# Antibody design against Bacillus family 4 uracil-DNA glycosylase

Target sequence: MLDYELAHMDSPVIVTLGNIALKRLAGNNKKITDVHGQLLKQPIQKLKNIQQAEFIWTEKEYNIFPTFHPASIFYNRSLLELIYEDLERLKNILG

Starting Fv (H: heavy, L: light, each numbered sequentially; unprefixed residues are the target's): VH: EVQLQQSGPELVKPGASVKMSCKASGYIESLIYMNWVKQSHGKSLEWIGRIRPYTGFPFYNQKFKGKATLTVDKSSRTAHMELRSLTSADSALYFCVRIDFLDEGIAVYWGQGTTVTVSS VL: DILLTQSPAILSVSPGERVSFSCRASQSVIENLHWYQQRTNGSPRLVIKYADMLDSGIPSRFSGSGSGTDFTLSINSVESEDIADYYCQQSLGIMRTFGGGTKLEIK

The predicted pose of the binder on its target:
């Protein structure tokens, strides 16, 4: 789920949950296992042509904070502690 | 097989600082955490904190904030812990502990420990 | 901080006997409870992860059970190589904590 609704901040943070949301927004070359818990500042993908599912990059940069999808703990229990640490880091970033 | 080699024993004076190292054989991967654990009097275990080598981001036990500093040098595959303002309470055996987060769960590797002795 | 209370402090048994180690958490840790073995002058070694999963290379005589606040490590037929201190450790929250340990002695 894209958490685009953090707009009450001057520099809103988009929180992505899981690989699918991360890759959709930040590109297929991103892996959740690499970038979780890191604030990425970059353009995001948006639809160019809805009929062909083509994407282009925005001109504006966005703040993206990826973490694992909470449902992932049902198949890998070890990820719960990583999600908790990521959320603590996000809390500190948001101040 | 992953092995962790820790630096040798330290004998230091109160008020000084000490910096110990933990070198991993093999590569530091993206979903790996280097933890540090204090063992007092051969029994009591306390988690100090951990650092993610991929990001360099540490996270500390609140008790050890201001006492311990965790860093990593990716090029040498070495994690470091510095303890400052040493007192006799800091005399202990300090372990580095690598935890790899895998699809099947975790893998846990302990170093041999570094003894720190603080004497007046 | 989540307090882990291990009991008893010392277990003294004969070879071949079954033993059980107790770990009680001050609040639920779900299944995020691990057991370590530490032999004299050695480093700790993971035995059981996530309450009941045997770590690779650990003998099948070891088993773990429990969830929430009450956890048990069992050895169904103790061998002399099992002489060690045993610690539980939780990893649910941000903070990691260890129990005080239980020493296993062989008569």
């Amino acid at each position: 789920m894209l958490d685009y609704e953090l707009a009450h901040m001057d520099s809103p943070v988009i929180v992505t949950l899981g690989n699918i949301a991360l890759k959709r927004l930040a590109g297929n070359n991103k892996k959740i296992t690499d970038v979780h818990g890191q604030l990425l500042k970059q353009p995001i993908q948006k639809l160019k042509n809805i009929q062909q599912a083509e994407f282009i990059w925005t001109e504006k940069e966005y703040n993206i904070f990826p973490t694992f999808h909470p449902a992932s703990i049902f198949y890998n229990r070890s990820l719960l502690e990583l999600i908790y640490e990521d959320l603590e880091r996000l809390k500190n970033i948001l101040g | 097989e992953v092995q962790l080699q820790q630096s040798g024993p330290e004998l230091v004076k109160p008020g000084a600082s000490v910096k110990m190292s933990c070198k991993a054989s093999g590569y530091i991967e993206s979903l790996i955490y280097m933890n540090w654990v204090k063992q007092s009097h051969g029994k009591s275990l306390e988690w100090i904190g951990r650092i993610r080598p991929y990001t360099g981001f540490p996270f500390y036990n609140q008790k050890f904030k201001g006492k311990a500093t965790l860093t990593v040098d990716k090029s040498s595959r070495t994690a470091h812990m510095e303890l400052r303002s040493l007192t006799s309470a800091d005399s202990a055996l300090y372990f580095c502990v690598r935890i790899d987060f895998l699809d099947e769960g975790i893998a846990v590797y302990w170093g041999q420990g570094t003894t720190v002795t603080v004497s007046s | 901080d989540i307090l882990l209370t291990q009991s008893p402090a010392i277990l003294s048994v004969s070879p071949g006997e079954r033993v059980s180690f107790s770990c009680r958490a001050s609040q639920s840790v779900i299944e995020n409870l691990h057991w370590y073995q530490q032999r004299t002058n050695g480093s700790p070694r993971l035995v059981i992860k996530y309450a009941d999963m045997l770590d690779s290379g650990i003998p099948s005589r070891f088993s773990g059970s429990g969830s929430g606040t009450d956890f048990t490590l069992s050895i169904n037929s103790v061998e002399s190589e099992d002489i060690a201190d045993y610690y539980c450790q939780q990893s649910l929250g941000i903070m990691r904590t260890f129990g005080g340990g239980t020493k296993l002695e062989i008569k």

All structures and binding effects came from a prediction model, and none was measured.

## Trial 1

One would expect the H:Arg50→Glu/H:Tyr54→Leu/H:Phe101→Met variant to bind far more weakly than the starting design, the first incumbent. In CDR-H2, H:Arg50 had formed salt bridges with Glu81 and Glu85, and H:Tyr54 had rested against Asp34. H:Phe101, in CDR-H3, had covered Ser78, Glu81 and Leu82. The variant could not be placed reliably. A carboxylate facing an acidic helix was a likely liability, although losing the aromatic rings may also have mattered.

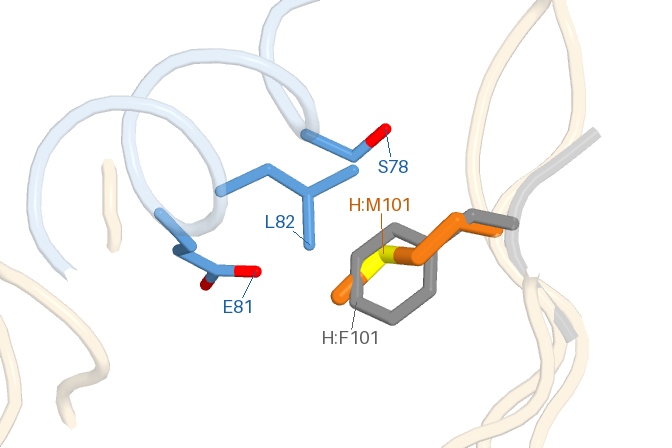
H:Phe101→Met beside Ser78, Glu81 and Leu82, with the old side chain gray, the new one orange and target residues blue. Throughout, dashed lines are the polar contacts of just the one model drawn; the discussion ignores those that don't recur across predictions.

## Trial 2

H:Tyr33→Leu, in CDR-H1, appeared to impair predicted binding severely. The tyrosine had hydrogen-bonded to His36 while leaning on Leu82, and without it no dependable complex emerged. Leucine is hydrophobic but shorter and lacks a hydroxyl, so it probably could not link that target loop to the helix.

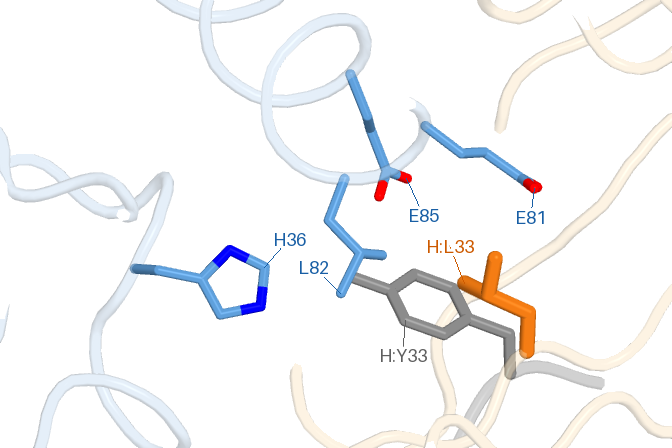
H:Tyr33→Leu with His36, Glu81, Leu82 and Glu85.

## Trial 3

Relative to the incumbent, H:Arg52→Lys/L:Asn32→Pro/L:Gly93→Lys was predicted to strongly disfavor complex formation. H:Arg52 had hydrogen-bonded to the backbone of Thr33, Asp34 and His36, and to the His36 side chain. L:Asn32 and L:Gly93 had only grazed Leu80 and Tyr84, respectively. The variant's placement was uncertain. Lysine keeps the charge but lacks arginine's flat array of donors, a plausible cause, though proline could also have distorted CDR-L1.

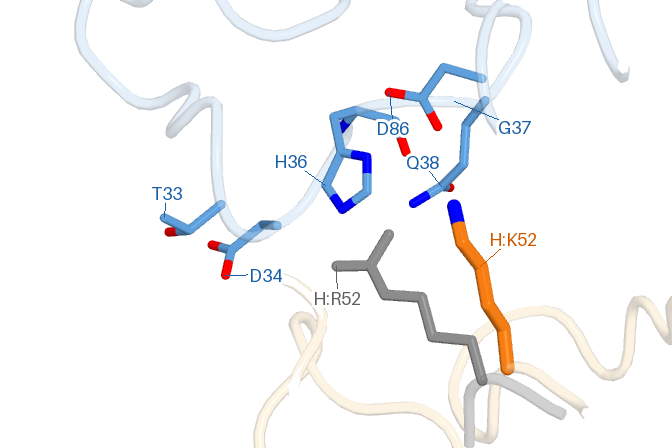
H:Arg52→Lys, overlaid on the earlier pose, near Thr33, Asp34 and His36.

## Trial 4

The H:Asp103→Arg variant was built from the incumbent and was computed to be neither a stronger nor a weaker binder. The aspartate in CDR-H3 had brushed Tyr75 and Asn76, and the arginine brushed only Asn76. Meanwhile, H:Tyr33 switched its hydrogen bond from His36 to Glu85. Such a peripheral side chain apparently tolerated charge reversal. The incumbent stayed.

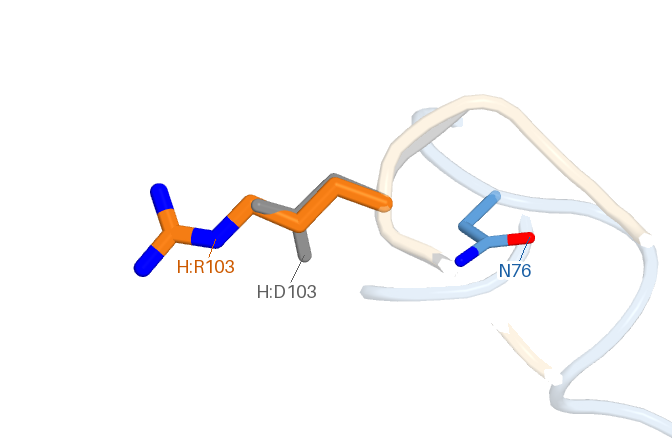
H:Asp103→Arg beside Asn76.

## Trial 5

The H:Glu29→Ser variant was predicted to bind better, and it became the incumbent. Neither side chain held a lasting contact from this CDR-H1 position. The gains lay elsewhere: H:Phe59 reached Glu85, the H:Asp103 backbone hydrogen-bonded to Asn76, and L:Asp52 formed a salt bridge with Arg77. Removing a negative charge may have eased the approach to an acidic surface, but local contacts did not explain the result.

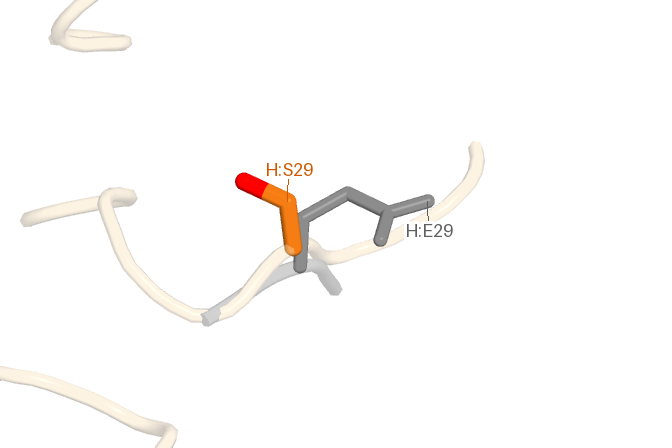
H:Glu29→Ser, with no target residue close enough to draw.

## Trial 6

One would expect H:Leu102→Arg/L:Glu31→Lys/L:Asn32→His to bind more weakly than the incumbent. H:Arg102 kept the hydrogen bond to Asn76, which came from the backbone, and L:His32 made fuller contact with Leu80. However, L:Lys31 put a positive charge beside Arg77, where the glutamate had made a salt bridge. The bridges from L:Asp52 to Arg77 and from H:Arg50 to Glu81 also disappeared. Repulsion at Arg77 was the likeliest explanation, though it was not isolated.

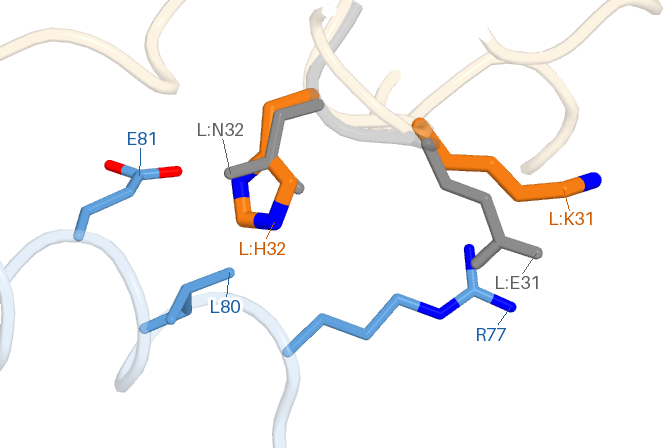
L:Asn32→His and L:Glu31→Lys near Arg77, Leu80 and Glu81.

## Trial 7

Modeled together, H:Phe59→Leu/H:Phe101→Glu/H:Asp103→Lys appeared to impair binding heavily. H:Phe59 had lain across Glu85, Glu88 and Arg89, H:Phe101 across Ser78, Glu81 and Leu82, and the H:Asp103 backbone had bonded to Asn76. No trustworthy arrangement remained. Since H:103 had accepted arginine earlier, suspicion fell on the lost rings, and especially on placing a glutamate beside Glu81.

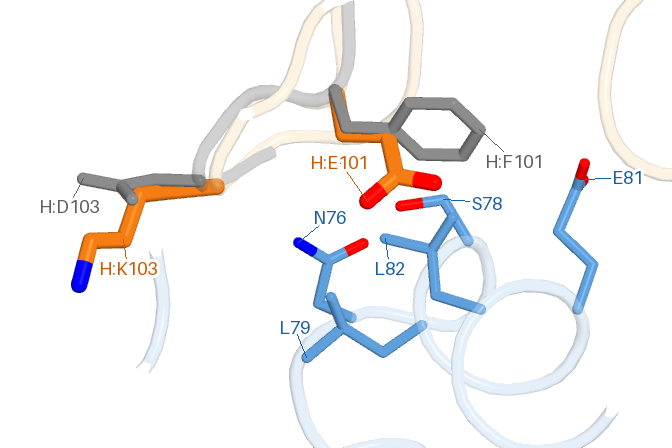
H:Phe101→Glu and H:Asp103→Lys, overlaid on the earlier pose, near Asn76, Ser78, Glu81 and Leu82.

## Trial 8

Relative to the incumbent, H:Arg52→His/H:Phe59→Lys/L:Glu31→Asp seemed to strongly disfavor the predicted complex. The model found no convincing fit. Histidine probably lacked the reach for H:Arg52's bonds to the backbone around Asp34, lysine offered no flat face to Glu85, Glu88 and Arg89, and the shorter aspartate may have fallen short of Arg77. Their shares of the loss could not be separated.

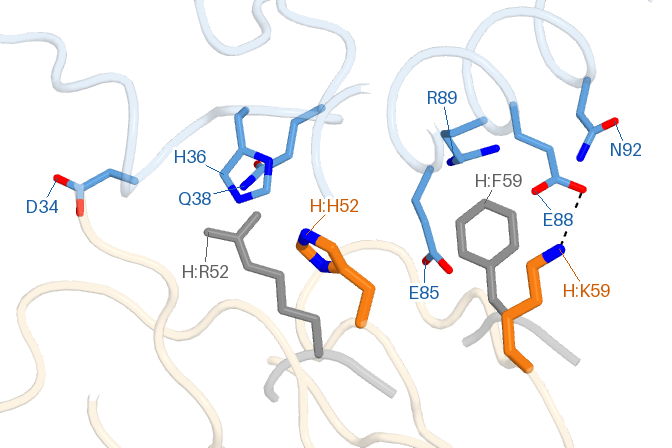
H:Arg52→His and H:Phe59→Lys near Asp34, His36, Glu85, Glu88 and Arg89.

## Trial 9

Built from the incumbent, H:Tyr33→Gly/H:Phe57→Leu/H:Phe101→Leu was computed to be much the weaker binder. Glycine gave up the contacts with His36 and Leu82. H:Leu57 still met Arg89, while H:Leu101 kept Ser78 and Leu82 but lost Glu81. H:Arg52 gained salt bridges to Glu81 and Glu85 but released the Thr33 backbone, and H:Ser30 lost Asp34. Removing aromatic bulk seemed to have rearranged the interface in a way the new charge pairs could not offset.

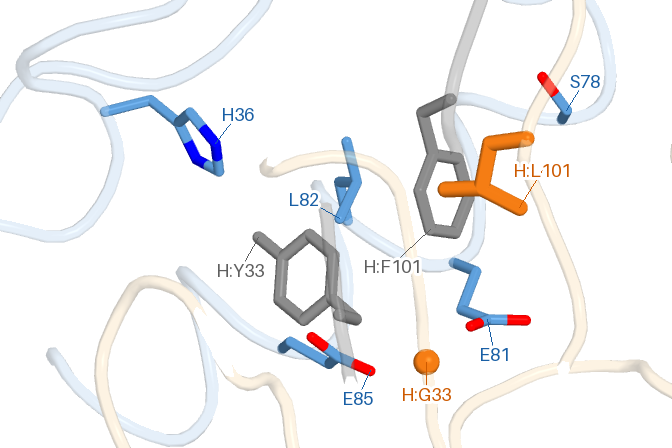
H:Phe101→Leu and H:Tyr33→Gly with His36, Ser78, Glu81 and Leu82.

## Trial 10

The H:Phe59→Ile/H:Phe101→Ile/L:Asp52→Arg variant was predicted to bind far worse. Branched side chains replaced the rings that had covered the helix from Ser78 to Arg89, and in CDR-L2 a salt-bridge partner of Arg77 became positive. The binding mode was left unresolved. Poorer packing and charge repulsion were both reasonable explanations.

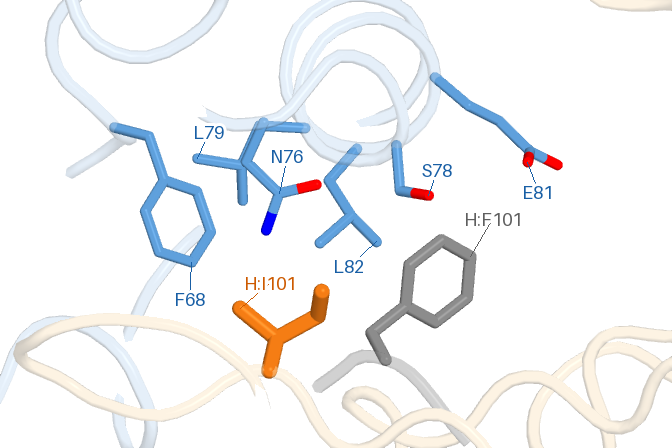
H:Phe101→Ile near Ser78, Glu81 and Leu82.

## Trial 11

One would expect H:Arg50→His/L:Ile30→Leu/L:Gly93→Leu to bind more weakly than the incumbent. H:His50 made a hydrogen bond to Glu85 in place of the salt bridges to Glu81 and Glu85. L:Leu30 remained marginal at Leu80, L:Leu93 settled against Tyr84, and H:Tyr33 gained contact with Glu85. The added packing probably did not repay the loss of a positive charge facing the glutamates.

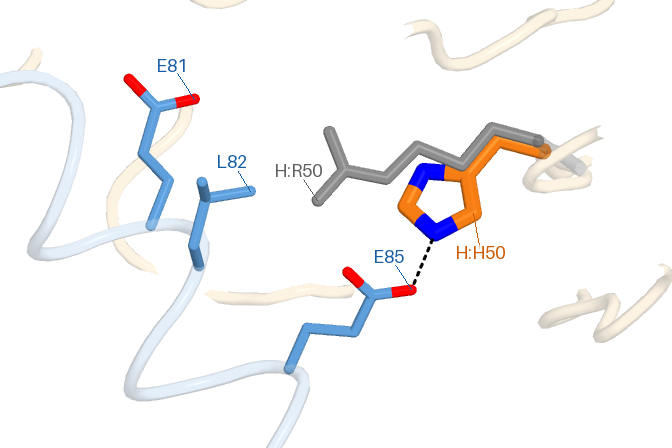
H:Arg50→His with Glu81, Leu82 and Glu85.

## Trial 12

H:Ser30→Asp, modeled alone, appeared to impair binding sharply. The CDR-H1 serine had sat against Asp34, hydrogen-bonding to it and to the Thr33 backbone. Aspartate lost those interactions and brought its negative charge next to Asp34. The site evidently suited a small hydrogen-bond donor better than a carboxylate.

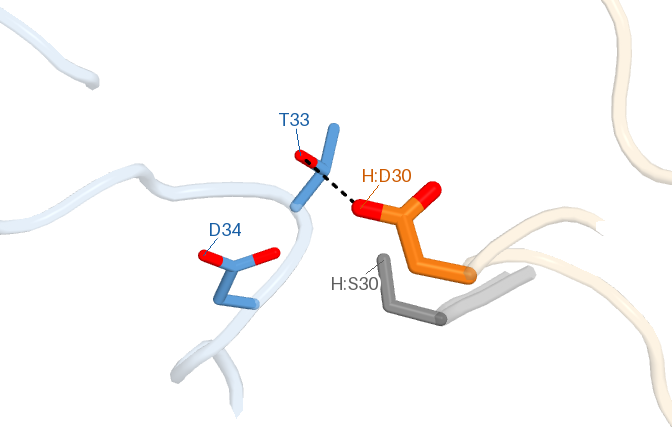
H:Ser30→Asp beside Thr33 and Asp34.

## Trial 13

Relative to the incumbent, H:Thr55→Asp was predicted to disfavor complex formation by a wide margin. The CDR-H2 threonine had nestled against Gln38. Aspartate instead formed a salt bridge with Arg89, and H:Ser30 lost its packing against Asp34. The new charge pair may have pulled the binder out of register, although these changes only partly explained so large a drop.

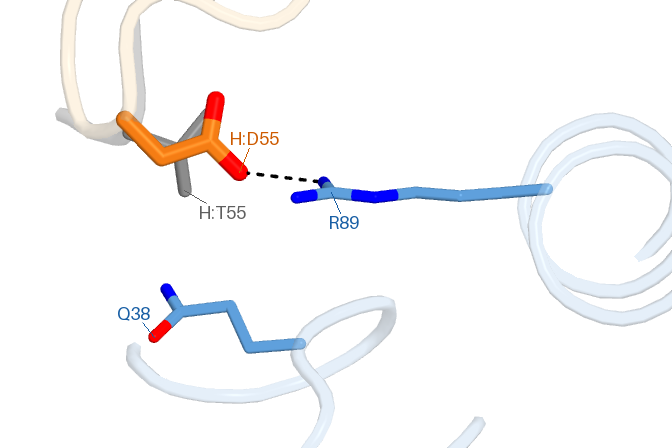
H:Thr55→Asp with Gln38 and Arg89.

## Trial 14

The H:Phe101→Tyr/L:Asn32→Tyr/L:Met53→Glu variant was computed to be a stronger binder than the incumbent, and replaced it. H:Tyr101 kept the ring's contacts with Ser78, Glu81 and Leu82 and added a hydrogen bond to Glu81. Where asparagine had only skimmed Leu80, L:Tyr32 lay against Arg77, Leu80 and Glu81 and bonded to the Arg77 backbone. L:Glu53 turned a glancing contact with Arg77 into a salt bridge.

L:Glu31 also drew closer to Arg77, and L:Tyr50 and L:Ser91 to Glu81. These gains apparently outweighed losing the H:Arg50 bridge to Glu81, the L:Asp52 bridge to Arg77 and an L:Tyr50 backbone bond to Arg77. No single mutation could be credited.

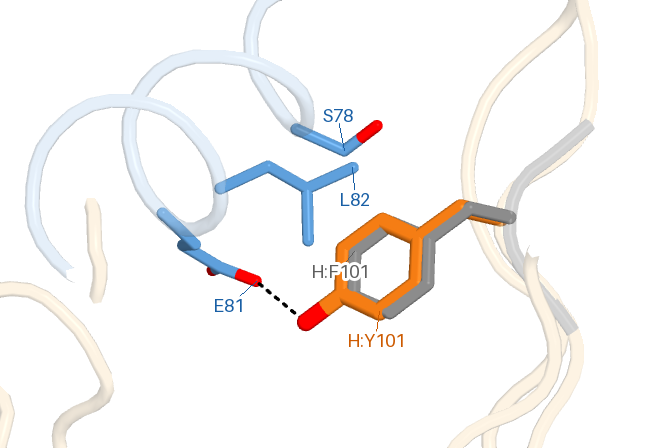
H:Phe101→Tyr with Ser78, Glu81 and Leu82.

## Trial 15

The H:Phe57→Gln variant was predicted to bind far worse than the incumbent. The CDR-H2 ring had rested against Arg89, and with glutamine the model could not settle on a complex. Leucine had preserved this contact in trial 9, albeit in a much weaker design, suggesting that Arg89 was better served by a nonpolar surface than by a flexible amide.

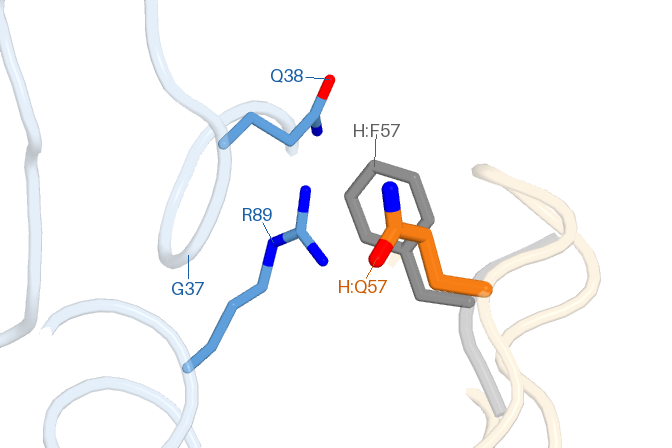
H:Phe57→Gln, overlaid on the earlier pose, near Gly37, Gln38 and Arg89.

## Final design

The best design carried H:Glu29→Ser from trial 5 and H:Phe101→Tyr/L:Asn32→Tyr/L:Met53→Glu from trial 14. It was predicted to bind far better than the start, with a confidently modeled interface.

Final sequence: VH: EVQLQQSGPELVKPGASVKMSCKASGYISSLIYMNWVKQSHGKSLEWIGRIRPYTGFPFYNQKFKGKATLTVDKSSRTAHMELRSLTSADSALYFCVRIDYLDEGIAVYWGQGTTVTVSS VL: DILLTQSPAILSVSPGERVSFSCRASQSVIEYLHWYQQRTNGSPRLVIKYADELDSGIPSRFSGSGSGTDFTLSINSVESEDIADYYCQQSLGIMRTFGGGTKLEIK

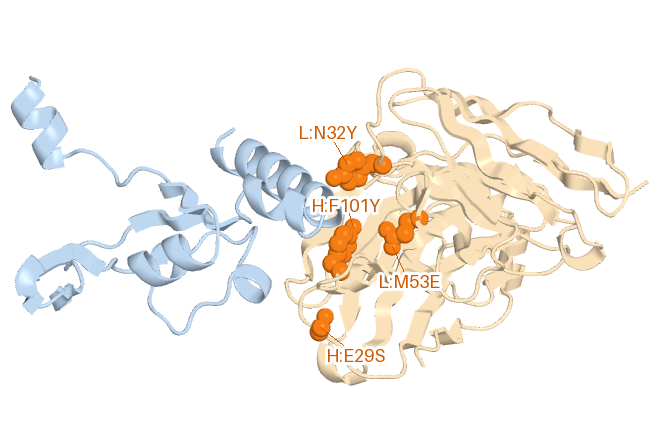
The final complex, with the target pale blue, the binder pale orange and side chains differing from the start as orange spheres.

## What the predictions favored

Along the helix from Arg77 to Arg89, the predictions favored aromatic cover with matched charges. Tyrosines at H:101 and L:32 combined packing with hydrogen bonds around Arg77 and Glu81, while phenylalanines at H:57 and H:59 covered the Arg89 end. Arg77 suited acidic partners at L:31 and L:53, and Glu85 suited arginine at H:50.

Around Thr33 to Gln38, the preference was for well-placed donors and close fit: serine at H:30, tyrosine at H:33, arginine at H:52 and threonine at H:55. Just outside the interface, serine outdid glutamate at H:29. The hydrogen bonds to Asn76 came from the backbone of H:102 and H:103, and the latter tolerated a charge reversal.

The predictions argued against acids facing Asp34, Glu81 or Glu85, bases facing Arg77, and nonaromatic replacements for the interface rings. Single mutations supported this most directly at H:30, H:33 and H:57, while the rest was inferred from combinations. As H:Asp55 showed, a new salt bridge did not guarantee better predicted binding when existing packing was lost.